Editing a nanobody against casein kinase II subunit beta

The starting design was a 117-residue nanobody (VHH), modelled against a patch of helix and loop on casein kinase II subunit beta from Gongylonema pulchrum. All structures and binding outcomes here were computed, not measured.

Target sequence: MFQIRVISFLLDKSGKVDHQLVRESAKMLYGLIHARYILTDEGVLAMLDKWHEQEFGVCPRFHCEKQPVLPIGLSDAPGESTVKVYCPRCQDIYVPKSSKHQNIDGAYFGTGFPHNLFLAHPKERPLAPRGTSFR

Starting nanobody: QVQLQESGGGLVQPGGSLRLSCAASGFISSLSFARWYRQAPGEEREFVAFINLKSGSTNYADSVKGRFTISRDNGKNTLYLQMNSLKPEDTAVYFCVARARGQPLSWGQGTQVTVSS

Computed backbone of the complex, before any changes:
Amino acid sequence: MFQIRVISFLLDKSGKVDHQLVRESAKMLYGLIHARYILTDEGVLAMLDKWHEQEFGVCPRFHCEKQPVLPIGLSDAPGESTVKVYCPRCQDIYVPKSSKHQNIDGAYFGTGFPHNLFLAHPKERPLAPRGTSFR
Amino acid sequence: QVQLQESGGGLVQPGGSLRLSCAASGFISSLSFARWYRQAPGEEREFVAFINLKSGSTNYADSVKGRFTISRDNGKNTLYLQMNSLKPEDTAVYFCVARARGQPLSWGQGTQVTVSS
Repeated sequence: MFQIRVISFLLDKSGKVDHQLVRESAKMLYGLIHARYILTDEGVLAMLDKWHEQEFGVCPRFHCEKQPVLPIGLSDAPGESTVKVYCPRCQDIYVPKSSKHQNIDGAYFGTGFPHNLFLAHPKERPLAPRGTSFR
Repeated sequence: QVQLQESGGGLVQPGGSLRLSCAASGFISSLSFARWYRQAPGEEREFVAFINLKSGSTNYADSVKGRFTISRDNGKNTLYLQMNSLKPEDTAVYFCVARARGQPLSWGQGTQVTVSS
């Protein structure tokens, strides 16, 4: 179970918790911690499970034969782009099909996550698309 | 690490049906997904069917959609591939693939399906 329990107390001038600021700060903190966590050995294993379960969908390219895709950011900086999906079979990047993922900040996954996963677990790398020469 | 063994293959006429079974050494309730692949001689291995064992969602290769059904029976600790309306193009060795959380993928040894008159 991945659960990061970080409490950030942000107070207004009356000393009371500003709940909107706390919620926004907690989302960003969780996202940035998430990006770091998924690069750890334990986080990579959790993401491998999600990947094989097709949590992020499958490649839209016909010759990739429903290859599960992985989340990838186009930037490590928050606020620059939403998360995309990377197909490790054709090695291209696509917009996620699920509305669940379309508004997530790409920095919460980062630019290097899929490459780190396959460096740590090279036997998980899929075969090339059917009938291909590489691009 | 889970051990997988397929069974139920054989010779069948076009239009016929077979049900493949995949027995697991551990409980299938501990697996997160299962897949079936197939491979004809001299061909690349081809995806056939997928099931997410947590949610029950499925996905199929376009060539088998509507004809094949992947399923599970936790009581018998077995995964299945029901194959209906079989065609000669379905002739292949069929492999069951699954994984327990945090372990490498496990592949079965394969079972031969031959569709011929």

Numbering runs sequentially along each chain, without an antibody scheme. The binder gathered around target His52: Phe33 of CDR1 and Arg99 and Leu105 of CDR3 lay against it, and Arg35 hydrogen-bonded to it. Binder Lys54, Arg99 and Arg101 paired with an acidic patch made of target Asp49, Glu53 and Glu124. CDR2 covered target Glu53 and Gln54, while framework residues Phe47 and Asp62 met the target loop carrying Glu65 and Lys66.

1. F50L replaced the CDR2 phenylalanine that rested on target Glu53 and Gln54. For this variant, predicted affinity declined sharply from that of the starting design. It could not be placed reliably on the target, so its contacts were unknown. The broad, flat ring may have covered those side chains in a way the smaller leucine could not.

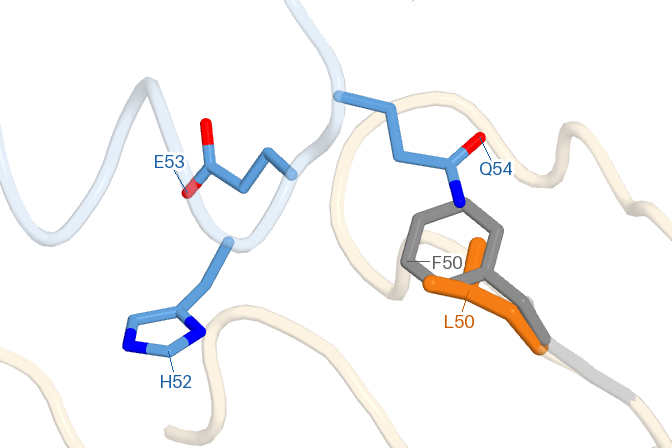
F50L is overlaid on the earlier design's pose, with the old side chain in gray, the new one in orange, and target His52, Glu53 and Gln54 in blue. Each close-up shows one of several predicted models, with close polar atoms joined by dashes; the description keeps to bonds found in a majority of the models.

2. L105G removed the CDR3 side chain that leaned on target His52. Adding it to the starting design was predicted to make binding weaker. No dependable arrangement of the complex emerged. Glycine offers no side chain for packing and makes a loop more flexible, and either effect could have been costly.

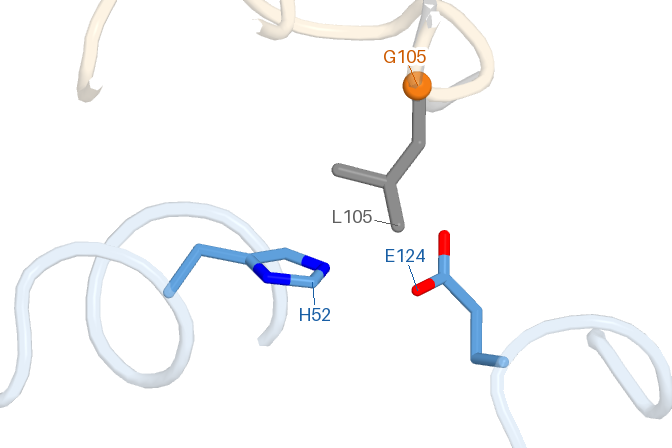
L105G is shown with target His52 and Glu124.

3. F33H changed the CDR1 ring that lay against target His52. The variant's computed affinity was lower than the starting design's. Its position on the target was uncertain, but histidine is more polar than phenylalanine, and this site may have preferred a nonpolar surface.

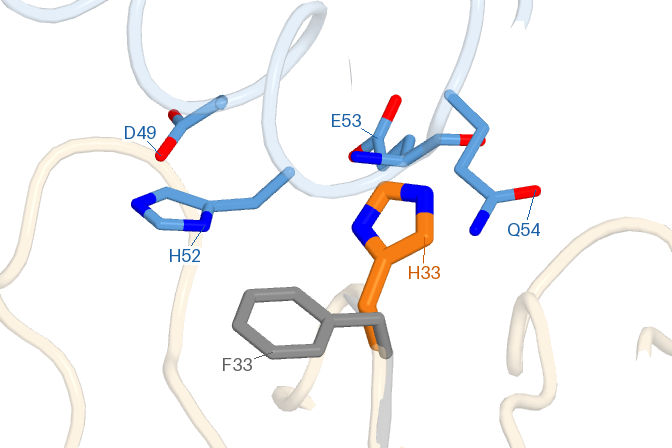
F33H is overlaid on the earlier design's pose beside target Asp49, His52, Glu53 and Gln54.

4. N52R replaced the CDR2 asparagine that hydrogen-bonded to the backbone of target Glu53. Binding was expected to decrease relative to the starting design. There was no trustworthy pose to inspect. A bond to backbone needs a donor at the right distance and angle, and arginine was probably too long, however attractive its charge near an acidic patch.

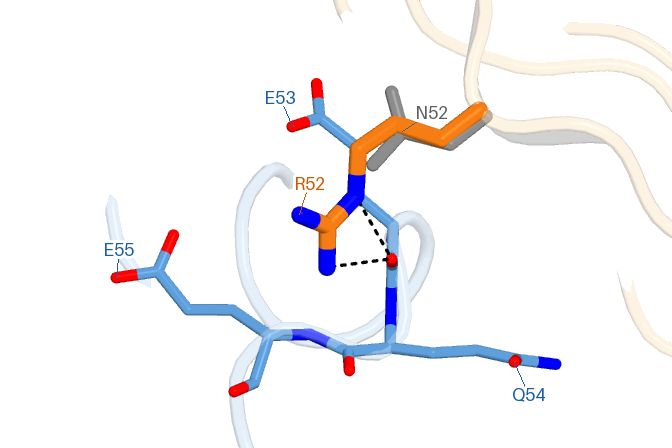
N52R is shown with target Glu53, Gln54 and Glu55.

5. R99K altered the CDR3 arginine that touched target Leu48 and His52 and formed salt bridges with Asp49 and Glu124. The binder bearing it was predicted to engage the target more tightly than the starting design, and it became the best design so far. Lys99 kept only the Asp49 bridge, but other contacts shifted. Binder Arg101 settled against target Asp49 and paired with Glu53, the backbone of binder Gly102 bonded to Asp49, and binder Lys54 let go of Glu53. The gain plausibly came from a better seating of CDR3 as a whole.

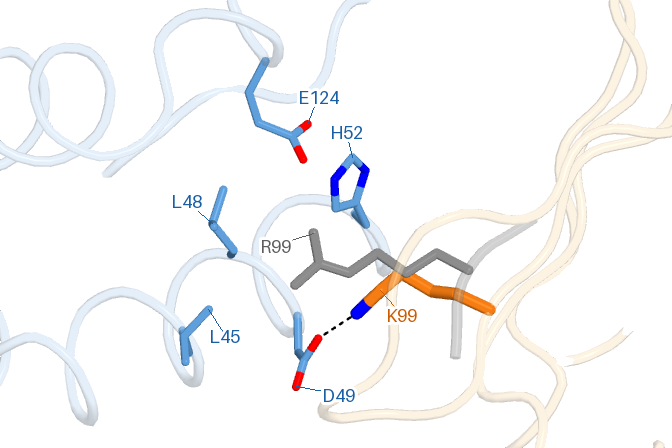
R99K is shown with target Leu45, Leu48, Asp49, His52 and Glu124.

6. K54R in CDR2 and P104S in CDR3 changed residues that had no persistent target contact at this stage. Under the pair, the modelled interface became stronger, and both edits were carried forward. Arg54 formed a salt bridge with target Glu53, while Ser104 stayed off the target. Arginine's longer reach and broad charged group offered a likely explanation, though neither edit was tested alone.

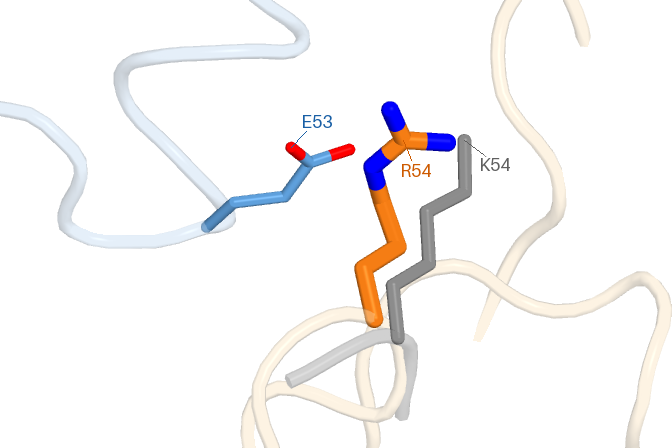
K54R is shown with target Glu53.

7. F33I and N59S replaced the CDR1 ring on target His52 and the CDR2 asparagine bonded to target Gln54. Predicted affinity improved, making this the best design so far. Ile33 lay against both His52 and Glu53, whereas Ser59 only grazed Gln54. Binder Lys99 gained a hydrogen bond to target His52, the backbone of binder Arg45 bonded to target Arg130, and binder Phe47 met target Glu65. Binder Ser32 lost its hydrogen bond to Glu53. The compact isoleucine may have let the surfaces settle together, but this trial could not separate the edits.

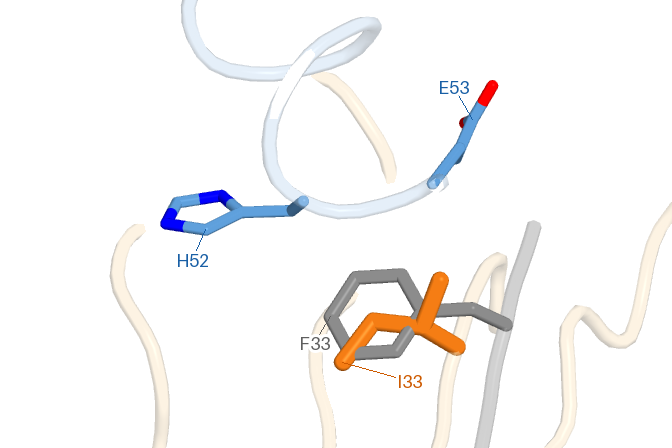
F33I is shown with target His52 and Glu53.

8. I33L and N52H changed the isoleucine lying on target His52 and Glu53 and the asparagine bonded to the Glu53 backbone. Together they were predicted to make binding much weaker than in the best design so far. The variant had no reliable placement. Leucine branches differently from isoleucine, and a histidine ring may not reproduce asparagine's bonding geometry, so either edit or both could have been responsible.

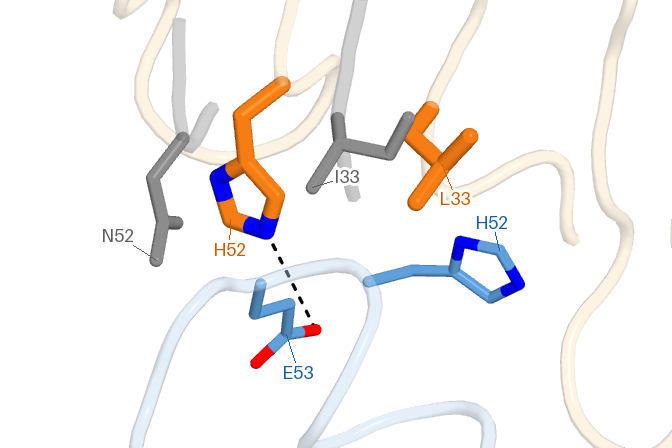
Binder edits I33L and N52H are shown with target His52 and Glu53.

9. I33F put the original ring back where isoleucine touched target His52 and Glu53. Computed affinity was lower than that of the best design so far. Phe33 touched only His52, and binder Lys99 lost its hydrogen bond to that residue, although binder Ser32 regained its bond to Glu53. This reversal isolated position 33 and supported a contribution from isoleucine in trial 7, probably through its shape.

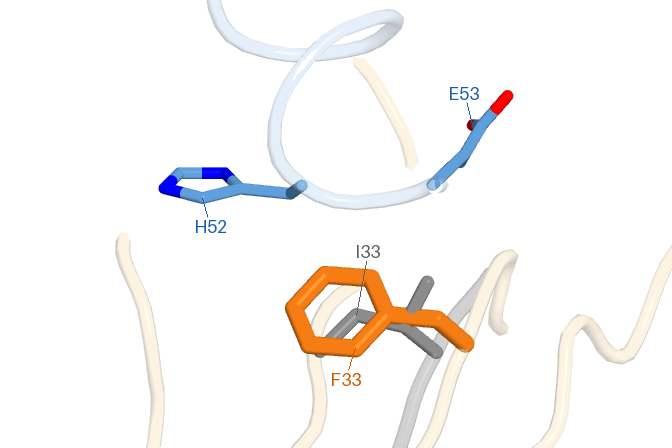
I33F is shown with target His52 and Glu53.

10. S32D and R54M replaced a CDR1 serine resting on target Glu53 and the CDR2 arginine paired with that same glutamate. Binding was expected to fall far below that of the best design so far. Asp32 sat near the negative charges of target Asp49 and Glu53, and Met54 made only glancing contact with Glu53. The bonds from binder Arg45 to target Arg130 and from binder Lys99 to target His52 also disappeared. Adding repulsion while removing a salt bridge was the likely cause, in unknown shares.

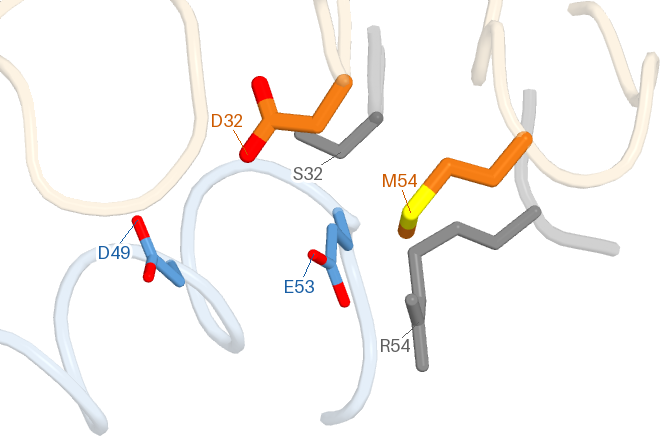
S32D and R54M are shown with target Asp49 and Glu53.

11. K99Y and R101E both altered CDR3, where Lys99 paired with target Asp49 and both touched and hydrogen-bonded to His52, and Arg101 lay on Asp49 and paired with Glu53. This binder was predicted to engage the target far less tightly than the best design so far. No credible pose was found. The edits removed positive charge and brought a carboxylate to an acidic surface, which probably spoiled the electrostatic match.

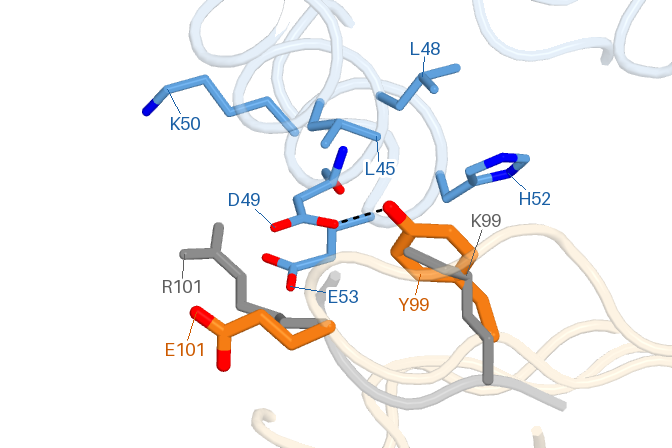
K99Y and R101E are shown with target Leu45, Leu48, Asp49, Lys50, His52 and Glu53.

12. L105G was tried again, now on the best design so far, where Leu105 still rested on target His52. The modelled interface became weaker. Gly105 made no lasting contact, binder Lys99 lost its hydrogen bond to His52, and the backbone of binder Glu44 lost one to target Arg130. Together with trial 2, this suggested that the leucine helped seat CDR3 around the histidine.

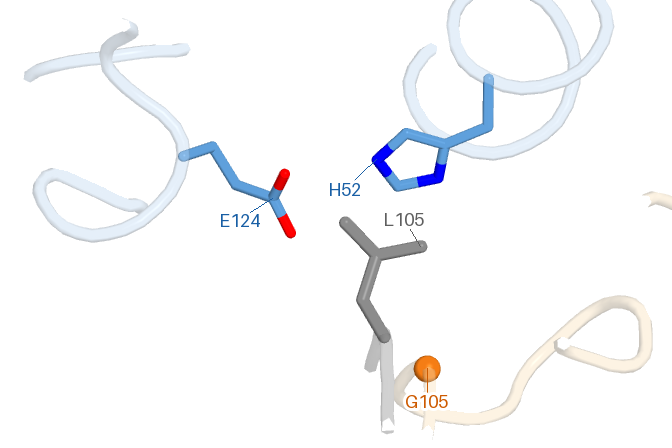
L105G is shown beside target His52 and Glu124.

13. S59T added a methyl group to the CDR2 serine that only brushed target Gln54. Predicted affinity improved, and the edit was carried forward. Thr59 hydrogen-bonded to Gln54 and lay against target Lys66, while binder Ser32 came away from Glu53. Threonine's branch probably held the hydroxyl in a useful orientation and added surface for the lysine's hydrocarbon stem.

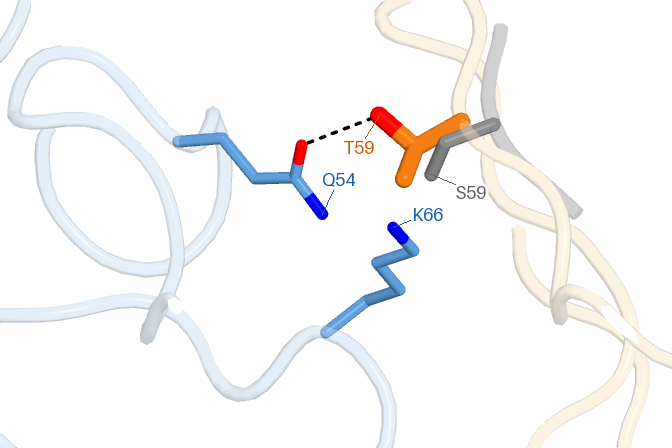
S59T is shown with target Gln54 and Lys66.

14. A34S added a hydroxyl to a CDR1 alanine that had no regular contact with the target. Binding was expected to decrease greatly relative to the best design so far. The complex could not be modelled with confidence, and contacts did not explain the loss. This position usually faces into a nanobody's core, so a polar group may have disturbed the support for CDR1.

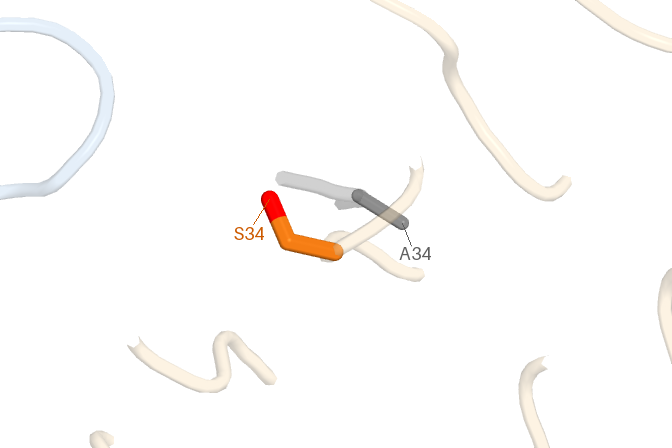
A34S is shown with no target residue close enough to draw.

15. S55D put a negative charge on a CDR2 position that made no consistent target contact. Adding it was predicted to leave binding about the same, and the best design so far kept its serine. Asp55 also stayed clear of the target, presumably far enough from the acidic patch for its charge to matter little.

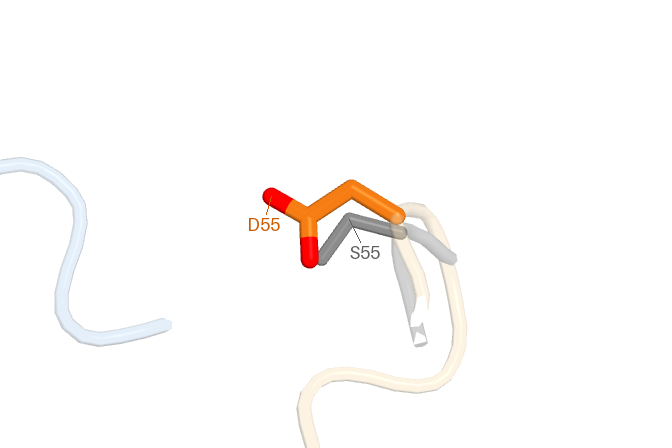
S55D is shown with no target residue near enough to include.

16. I28T and I33F changed two CDR1 isoleucines, the first away from the interface and the second against target His52 and Glu53. Computed affinity was lower than that of the best design so far. Thr28 remained off the target, and this time Phe33 touched both His52 and Glu53. Binder Ser32 regained packing and a hydrogen bond with Glu53, while binder Phe47 lost target Glu65. The result agreed with trial 9, though I28T may have contributed, and it suggested that simply reaching Glu53 was not isoleucine's whole advantage.

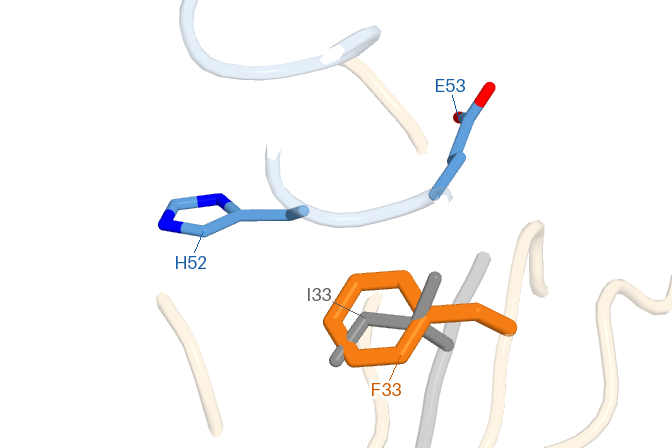
I33F is shown beside target His52 and Glu53.

17. T59N and L105G replaced the threonine that engaged target Gln54 and Lys66 and the leucine on target His52. The binder bearing both was predicted to hold the target less tightly than the best design so far. Asn59 kept the Gln54 hydrogen bond but not the Lys66 contact, Gly105 made no stable contact, and binder Ser32 settled against target Glu53. Lost packing was the likely reason, but L105G had already been unfavorable alone, so the cost of T59N was unclear.

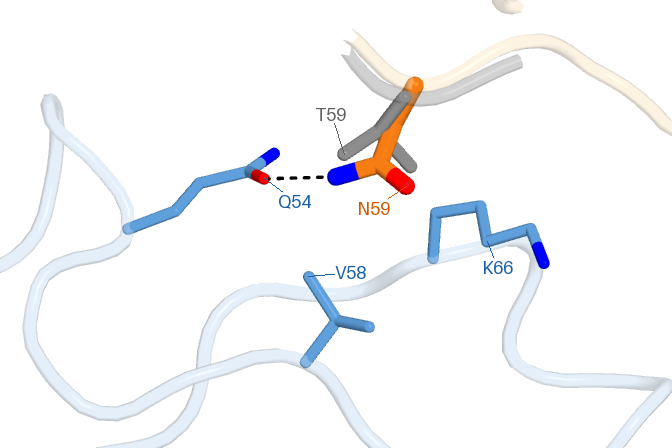
T59N is shown with target Gln54, Val58 and Lys66.

18. G102V added a side chain to the CDR3 glycine whose backbone bonded to target Asp49. The modelled interface became neither clearly stronger nor weaker, and the edit was not kept. Val102 made the same bond, probably because a main-chain interaction can survive a new side chain if the loop has room for it.

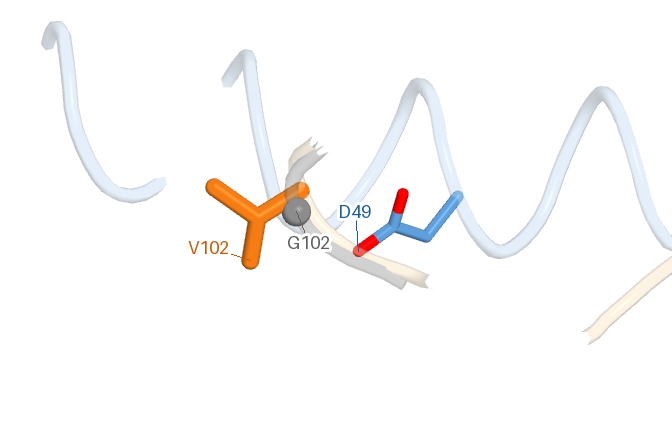
G102V is shown with target Asp49.

The overall best design came from trial 13 and carried F33I, K54R, N59T, R99K and P104S relative to the start. Its predicted binding was far better than the starting design's, with moderate confidence in the modelled interface.

Final nanobody: QVQLQESGGGLVQPGGSLRLSCAASGFISSLSIARWYRQAPGEEREFVAFINLRSGSTTYADSVKGRFTISRDNGKNTLYLQMNSLKPEDTAVYFCVAKARGQSLSWGQGTQVTVSS

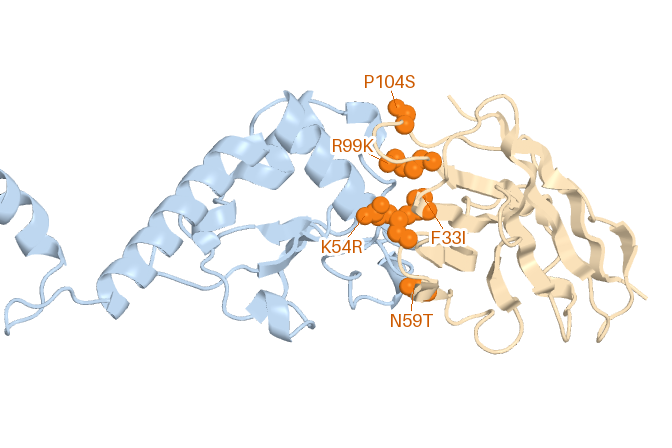
The whole final complex is shown with the target in pale blue, the binder in pale orange, and side chains that differ from the start as orange spheres.

For this target, the predictions favored well-placed positive charge facing Asp49 and Glu53, supplied by lysine at binder position 99 and arginine at 54 and 101. Charge alone was not enough: lysine did better than arginine at 99, and at binder position 52 the short asparagine that bonded to target backbone did better than arginine.

They also favored close packing over target His52, Glu53 and Gln54. That meant isoleucine at binder position 33, an aromatic ring at 50 and leucine at 105, with threonine at 59 linking target Gln54 and Lys66. Framework contacts completed the final interface, including binder Phe47 on target Glu65 and Lys66 and salt bridges from binder Asp62 and Glu43 to target Lys66 and Arg130, though no edit tested them.

The changes to avoid, by these predictions, were trading positive for negative charge beside the acidic patch, trimming binder Phe50 or Leu105, placing a ring at position 33, and putting serine in place of Ala34. Binder positions 55 and 102 tolerated the edits tried, without a predicted gain.